Designing a minibinder for a ricin domain

The target, a RICIN domain-containing protein from Actinoplanes (possibly one domain of it): MVPPAADRVGRILGVGGLCLDLNGAVAVDDNHIQVFTCNDTAAQRWTVAADGTLRVMGKCAVAADDGTVRITGCDGRPAAQWRAGGNGTLLQLATGDCLTDPGSGTRSGTGVRIEDCSGAERQRWQLP

The starting design, an 89-residue helical minibinder: MTLEELRQRVLREGREAVRVLRKHGVATEGQIERVKRKVREITNGTGLQRDLYRELVPLFDASDEVLQAAQNVLHAAAAFEIAFAAAAQ

Co-folded model of the target and the binder:
């Protein structure tokens, strides 16, 4: 039997070298996730958890109905389930969509979204 | 980073944010004084980073430079706040 995957902790890098980031470093529910200039702070220190969640500052990243990605308490909802794909994608399991930097790495402060998986570089992430 | 290094980073980023807000003309002097006060309160251990966020978030859409400077001080303040709370344990 294969042992379960371990948590992995560190930065998540997108195209253009920007870091996945909690907007404003404010760990309040419904705040959004963005890409931002890498700064080695808690807002950019992610746990890619064995249970399928992506965690930052004690909160879980969730796909919202409007296509944005937000934080909430880690309460087991399906919208908080993510999977790393074979080509650097981060798949949202409830929707089948991919985590996406709509600015393609060109603009620090761009909110990330879930979008149809296309294979584009703006949907490729380097995990810790 | 030591706690003092983190405090100095908050102060440096705070000064830069004020400079950028003035440069772009997007904040009143009253707003600037409130931002400066929240930075001092955070570094003195008497204020919350979230209150500085509340002052700055309305300004995020003003320009890319304003967004960067505002979020830089917020990130620094959160790092200091975490370290300050840990040192108090």
């Amino acid at each position: 039997m294969v042992p379960p995957a371990a948590d992995r902790v560190g930065r998540i890098l997108g195209v253009g070298g920007l870091c996945l980031d909690l907007n404003g470093a404010v760990a309040v529910d419904d705040n959004h996730i963005q890409v931002f200039t890498c700064n080695d702070t808690a807002a950019q220190r992610w746990t890619v958890a064995a249970d399928g969640t992506l965690r930052v500052m004690g909160k879980c990243a969730v796909a919202a109905d409007d296509g944005t990605v937000r934080i909430t308490g880690c309460d087991g909802r399906p919208a908080a389930q993510w999977r790393a794909g074979g080509n650097g994608t981060l798949l949202q399991l409830a929707t089948g969509d991919c985590l996406t930097d709509p600015g393609s790495g060109t603009r620090s402060g761009t909110g990330v979204r879930i979008e149809d998986c296309s294979g584009a570089e703006r949907q490729r992430w380097q995990l810790p | 980073m030591t706690l003092e290094e983190l405090r100095q980073r908050v102060l440096r980023e705070g000064r830069e944010a004020v400079r950028v807000l003035r440069k772009h003309g997007v904040a009143t002097e009253g707003q600037i004084e409130r931002v400066k006060r929240k930075v001092r309160e955070i570094t003195n251990g008497t204020g919350l980073q979230r209150d500085l966020y509340r002052e700055l978030v309305p300004l995020f859409d003003a320009s890319d430079e304003v967004l960067q400077a505002a979020q830089n001080v917020l990130h620094a303040a959160a790092a200091f706040e975490i370290a300050f709370a840990a040192a108090a344990q």

The site spans the target's strand residues D21, Q34 and F36 and its loops around N23–V26, N39–A43 and R107–G109. The binder meets it with Q49 and Y53 on helix 3, and D64, L67, Q68, Q71, L74 and H75 on helix 4. All structures and binding effects here are computed predictions, not experimental findings. Each round mutates the best binder so far, called the incumbent.

1. The binder's F60, on helix 3, only grazes target N23, so what does F60->E do? The mutation is predicted to be strongly deleterious, leaving no reliable pose. So faint a contact hardly explains this; perhaps the ring supports the binder's own fold in a way a charged group cannot.

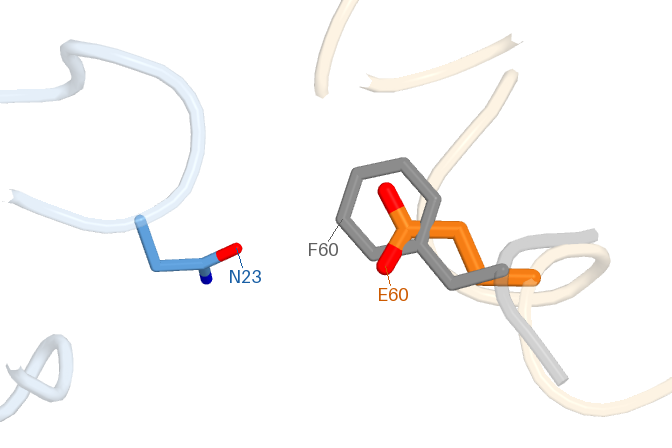
F60->E beside target N23, with the old side chain gray, the new one orange and target residues blue. Here and below, any dashes link polar atoms that lie close in one sampled model; the text follows the consensus of the predictions, so the two can differ.

2. What follows from Y53->H + Q68->S + H75->F? Y53 hydrogen-bonds to target N23 and lies against G24 and V26; Q68 bonds to target S108 and rests on F36; H75 bonds to target D21 and N39. The variant is a much poorer predicted binder, with no dependable placement. Phenylalanine cannot make histidine's hydrogen bonds and the other replacements are shorter, so any of them could contribute.

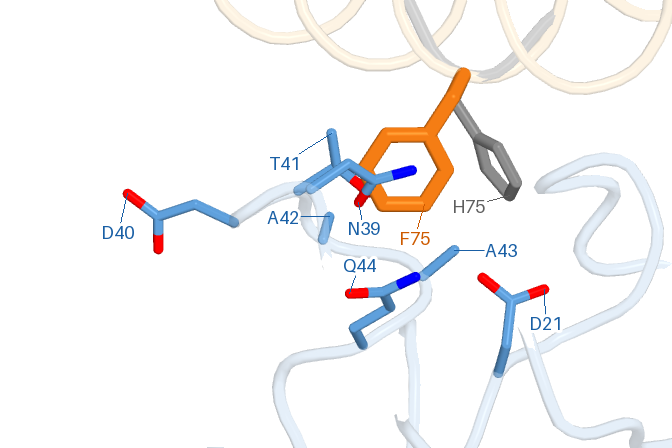
H75->F, overlaid on the incumbent's pose, with target D21 and N39–Q44.

3. How does the conservative pair R9->K + F60->Y fare, given that R9, on helix 1, brushes target N39 and T41, and F60 brushes N23? It is predicted to be deleterious. Y60 gains a hydrogen bond to target N23, while K9 makes no lasting contact. An added bond does not guarantee improvement, though either mutation could be responsible.

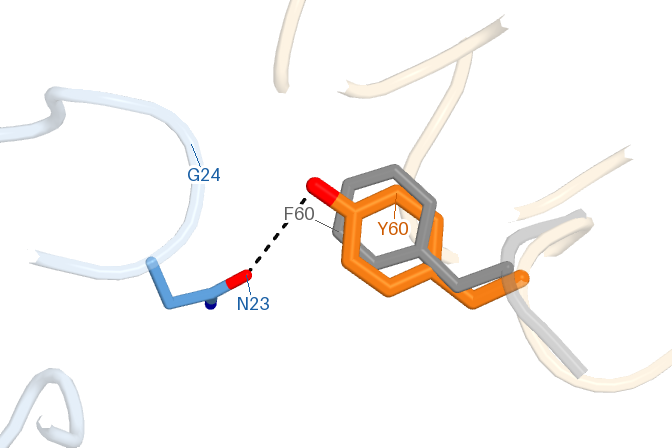
F60->Y with target N23 and G24.

4. Consider R9->L + Q68->R + L74->H: what happens when R9's light touch, Q68's bonds to target S108 and L74's packing on target G24 all change? The combination is predicted to be severely deleterious, and no clear pose emerges. Added charge near target R107 or a polar ring against G24 might be unwelcome, but the effects cannot be separated.

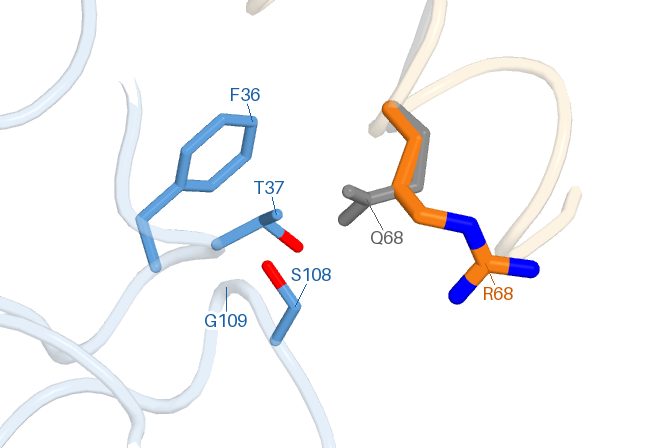
Q68->R, overlaid on the incumbent's pose, with target F36, T37, S108 and G109.

5. I82, late in helix 4, just reaches target A42 and M57. What is the effect of I82->V? The result is a poorer predicted binder. Valine, a carbon shorter, holds no steady contact, suggesting that even this peripheral reach is useful.

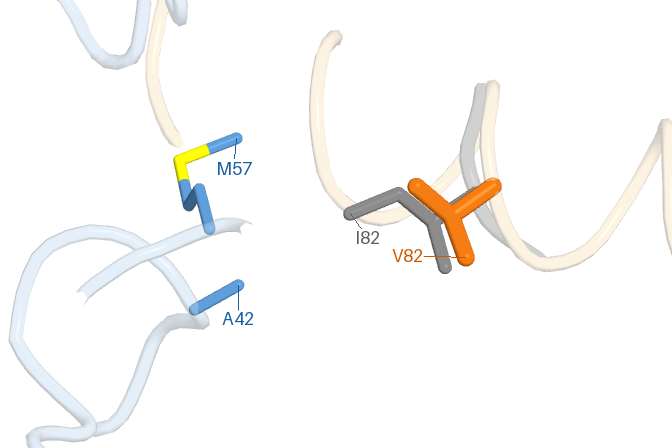
I82->V with target A42 and M57.

6. Q71 hydrogen-bonds to target N23, Q34 and the G24 backbone, and leans on F36. How does Q71->T compare? It is predicted to be highly deleterious, and the pose becomes uncertain. Threonine is polar too, but probably too short to bridge these partners as glutamine's amide does.

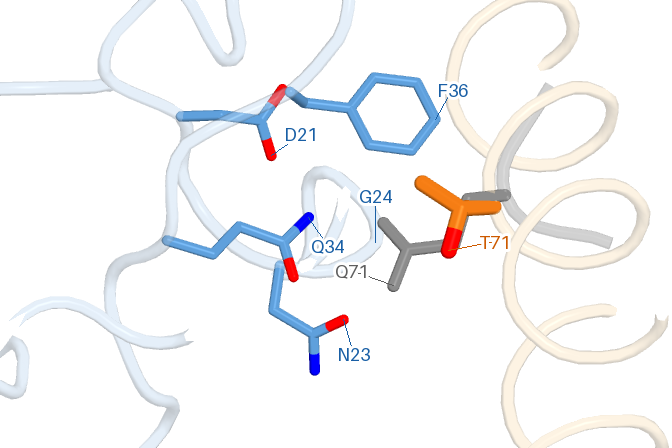
Q71->T with target D21, N23, G24, Q34 and F36.

7. Neither N44, on helix 2, nor R54, on helix 3, consistently touches the target, so what comes of N44->A + R54->L? The pair is predicted to be beneficial and enters the incumbent. The new residues also stay off the target, so their contacts offer no explanation; a better-settled helical bundle is one possibility.

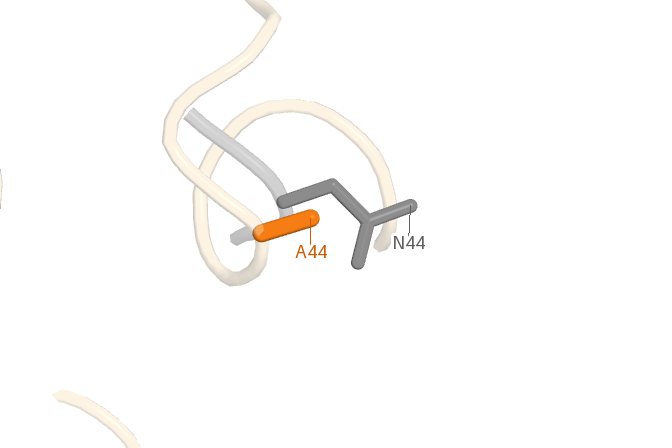
N44->A, with no target residue close enough to be drawn.

8. What about D64->E + L67->F + N72->I? In the incumbent, D64 forms a salt bridge with target R107, L67 now rests on target F36, and N72 skims that same ring. This variant is a poorer predicted binder. E64 gives up the bridge and only brushes target S108, F67 lies on G109, and I72 makes no regular contact. The incumbent's hydrogen bonds from R9 to target N39 and from Q68 to target T37 and S108 also vanish. These lost polar links may together account for the decline.

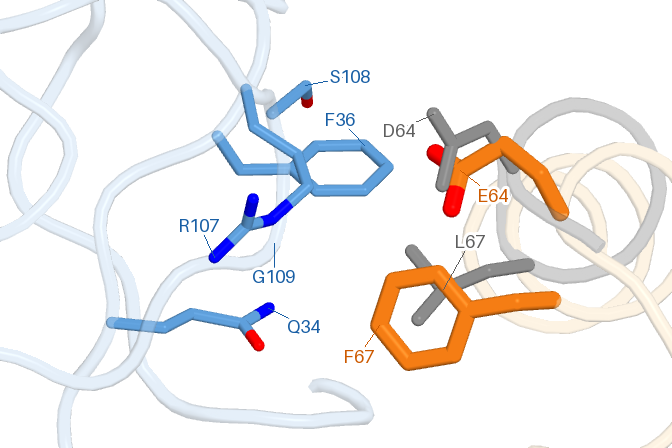
L67->F and D64->E with target Q34, F36 and R107–G109.

9. With F60 grazing target N23 and N72 grazing target F36, where does F60->D + N72->G lead? To a far poorer predicted binder, without a trustworthy pose. This echoes the acidic replacement in round 1, although glycine could also loosen helix 4.

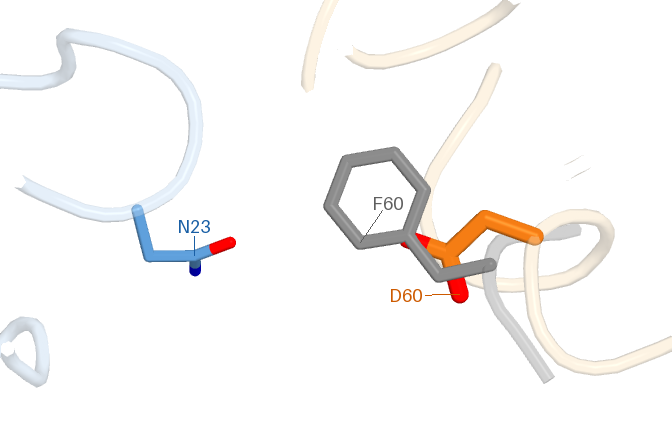
F60->D with target N23.

10. L74 packs against target G24. What does L74->G change? The prediction is strongly deleterious. G74 barely reaches target G24 and A25, and a regained hydrogen bond from Y53 to target N23 does not compensate. Leucine likely covers the backbone that the target's glycine leaves exposed, while also favoring the binder's helix.

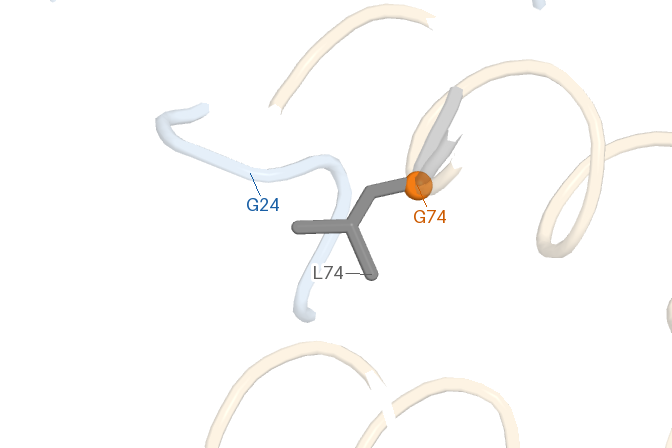
L74->G with target G24.

11. R50 lightly touches target V26 and V28, V57 has no steady partner, and L67 sits on target F36. How does R50->L + V57->E + L67->Y turn out? It is a better predicted binder and becomes the incumbent. Y67 hydrogen-bonds to target N23 and Q34 and packs against Q34, F36 and G109, while L50 only skims V26 and E57 stays off the target. Y53 regains its bond to target N23, and Q68 loses its bond to T37. Tyrosine's ring and hydroxyl plausibly suit this partly aromatic, partly polar patch, though its share of the gain is not isolated.

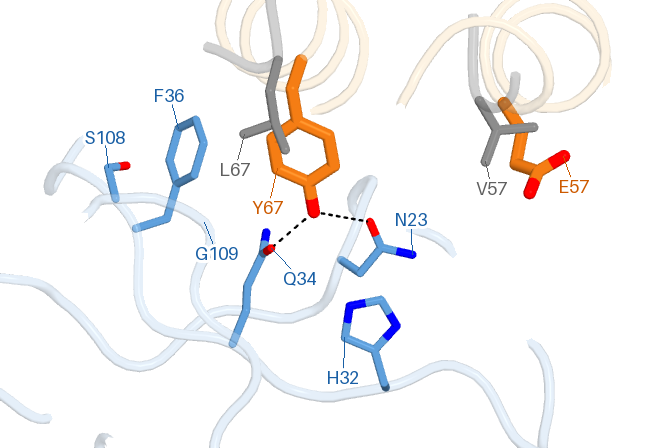
L67->Y and V57->E with target N23, H32, Q34, F36, S108 and G109.

12. What does Y67->N + Q68->N do to Y67's bonds with target N23 and Q34, and Q68's with target S108? The pair is predicted to be deleterious. All those bonds disappear: N67 barely meets target F36 and G109, and N68 keeps only the packing on F36. D64 gains packing on target R107, but R9 loses its bond to N39. Asparagine seems too short for these gaps.

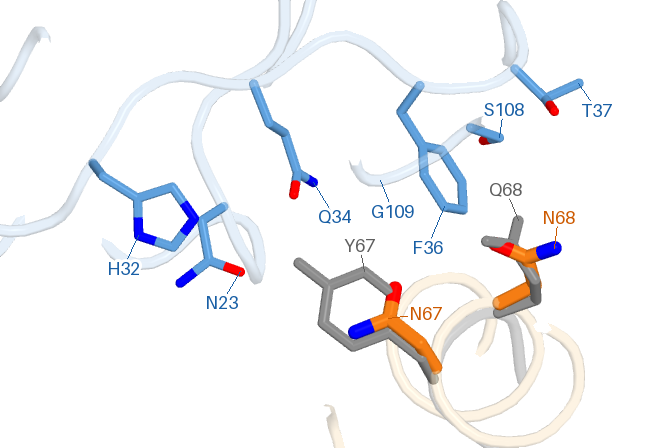
Y67->N and Q68->N with target N23, H32, Q34, F36, T37, S108 and G109.

13. D64 pairs with target R107, L74 covers target G24, and H75 bonds to target D21 and N39 amid A25, F36, T41 and A43. What results from D64->S + L74->H + H75->N? A much poorer predicted binder, with no convincing pose. Losing the charge, the nonpolar cover or the ring could each matter.

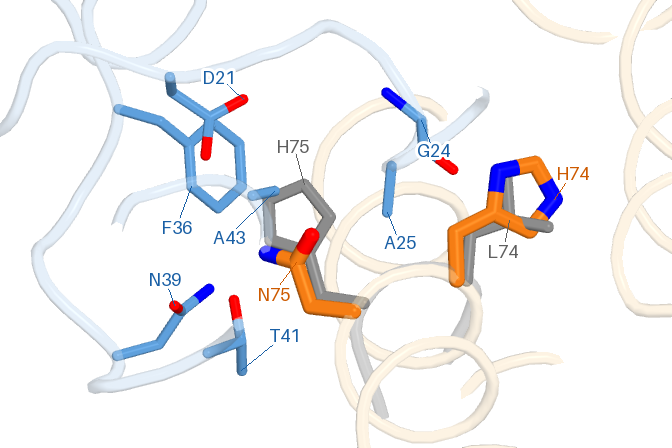
H75->N and L74->H, overlaid on the incumbent's pose, with target D21, G24, A25, F36, N39, T41 and A43.

14. Q68 rests on target F36 and bonds to both the side chain and backbone of S108. How does Q68->Y alone fare? It is predicted to be neutral, so the incumbent keeps Q68. Tyrosine retains the F36 contact and the backbone bond, and its packing on S108 may offset the lost side-chain bond.

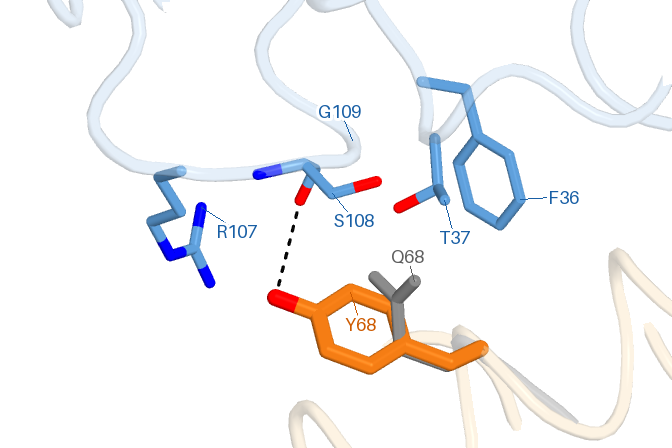
Q68->Y with target F36, T37 and R107–G109.

15. A79, on helix 4, has no steady contact with the target. What does A79->D bring? It is predicted to be beneficial and is carried forward. D79 packs on target T41 and hydrogen-bonds to the A42 backbone. Its carboxylate probably accepts a bond from the backbone NH, extending the interface along this loop.

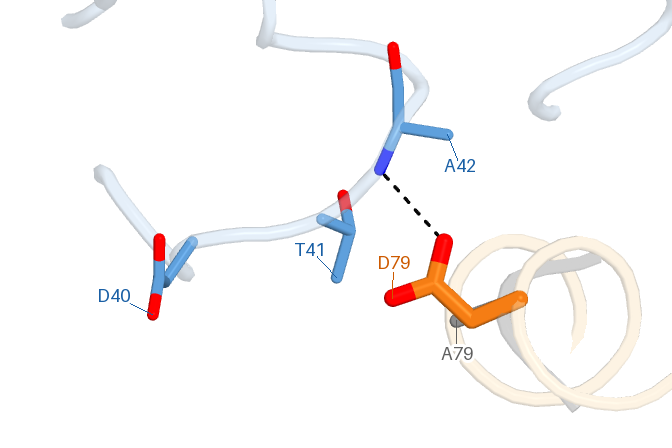
A79->D with target D40, T41 and A42.

16. L50 skims target V26, F60 skims target N23, and D79 holds target T41 and A42. What comes of L50->M + F60->I + D79->N? The set is predicted to be deleterious. M50 packs on target V26 and V28, and N79 keeps aspartate's contacts, but I60 loses touch. Elsewhere, R9 loses its bond to target N39, and Y53 its hold on N23 and G24. Removing the ring at 60 may shift helix 3, though the other mutations could contribute.

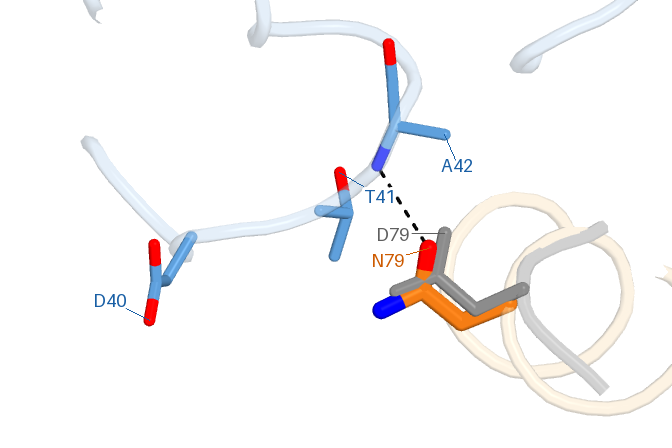
D79->N with target D40, T41 and A42.

The best design is the incumbent from round 15, carrying N44->A + R50->L + R54->L + V57->E + L67->Y + A79->D. It is a far better predicted binder than the start, with a confidently modelled interface.

Its sequence is: MTLEELRQRVLREGREAVRVLRKHGVATEGQIERVKRKVREITAGTGLQLDLYLELEPLFDASDEVYQAAQNVLHAAADFEIAFAAAAQ

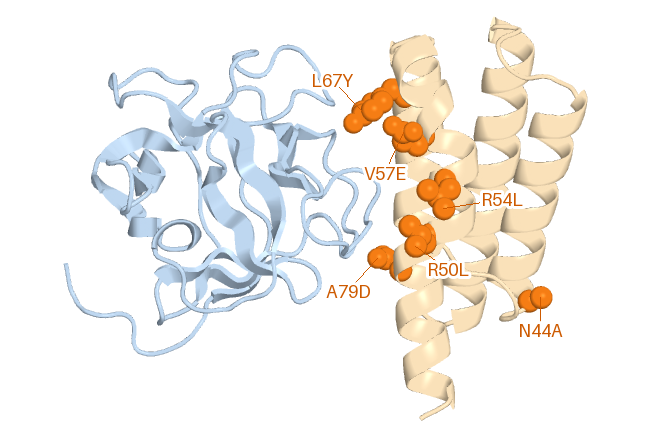
The final complex, with the target pale blue, the binder pale orange and side chains that differ from the start as orange spheres.

For this target, the predictions favor a helix that lays long polar side chains around F36 and covers G24. Single mutations give the firmest support: glutamine at binder position 71 to bridge target N23, G24 and Q34, leucine at 74 over G24, aspartate at 79 for the A42 backbone, and isoleucine over valine at 82. Position 68 accepts glutamine or tyrosine, both of which reach target S108.

Evidence from combined mutations favors tyrosine at binder positions 53 and 67 beside target N23, histidine at 75 for D21 and N39, aspartate at 64 for R107, and arginine at 9 for the N39 backbone. The predictions also favor keeping the binder's F60 despite its faint contact, and avoiding acidic residues there, glycine at 74, and shorter side chains where hydrogen bonds depend on reach.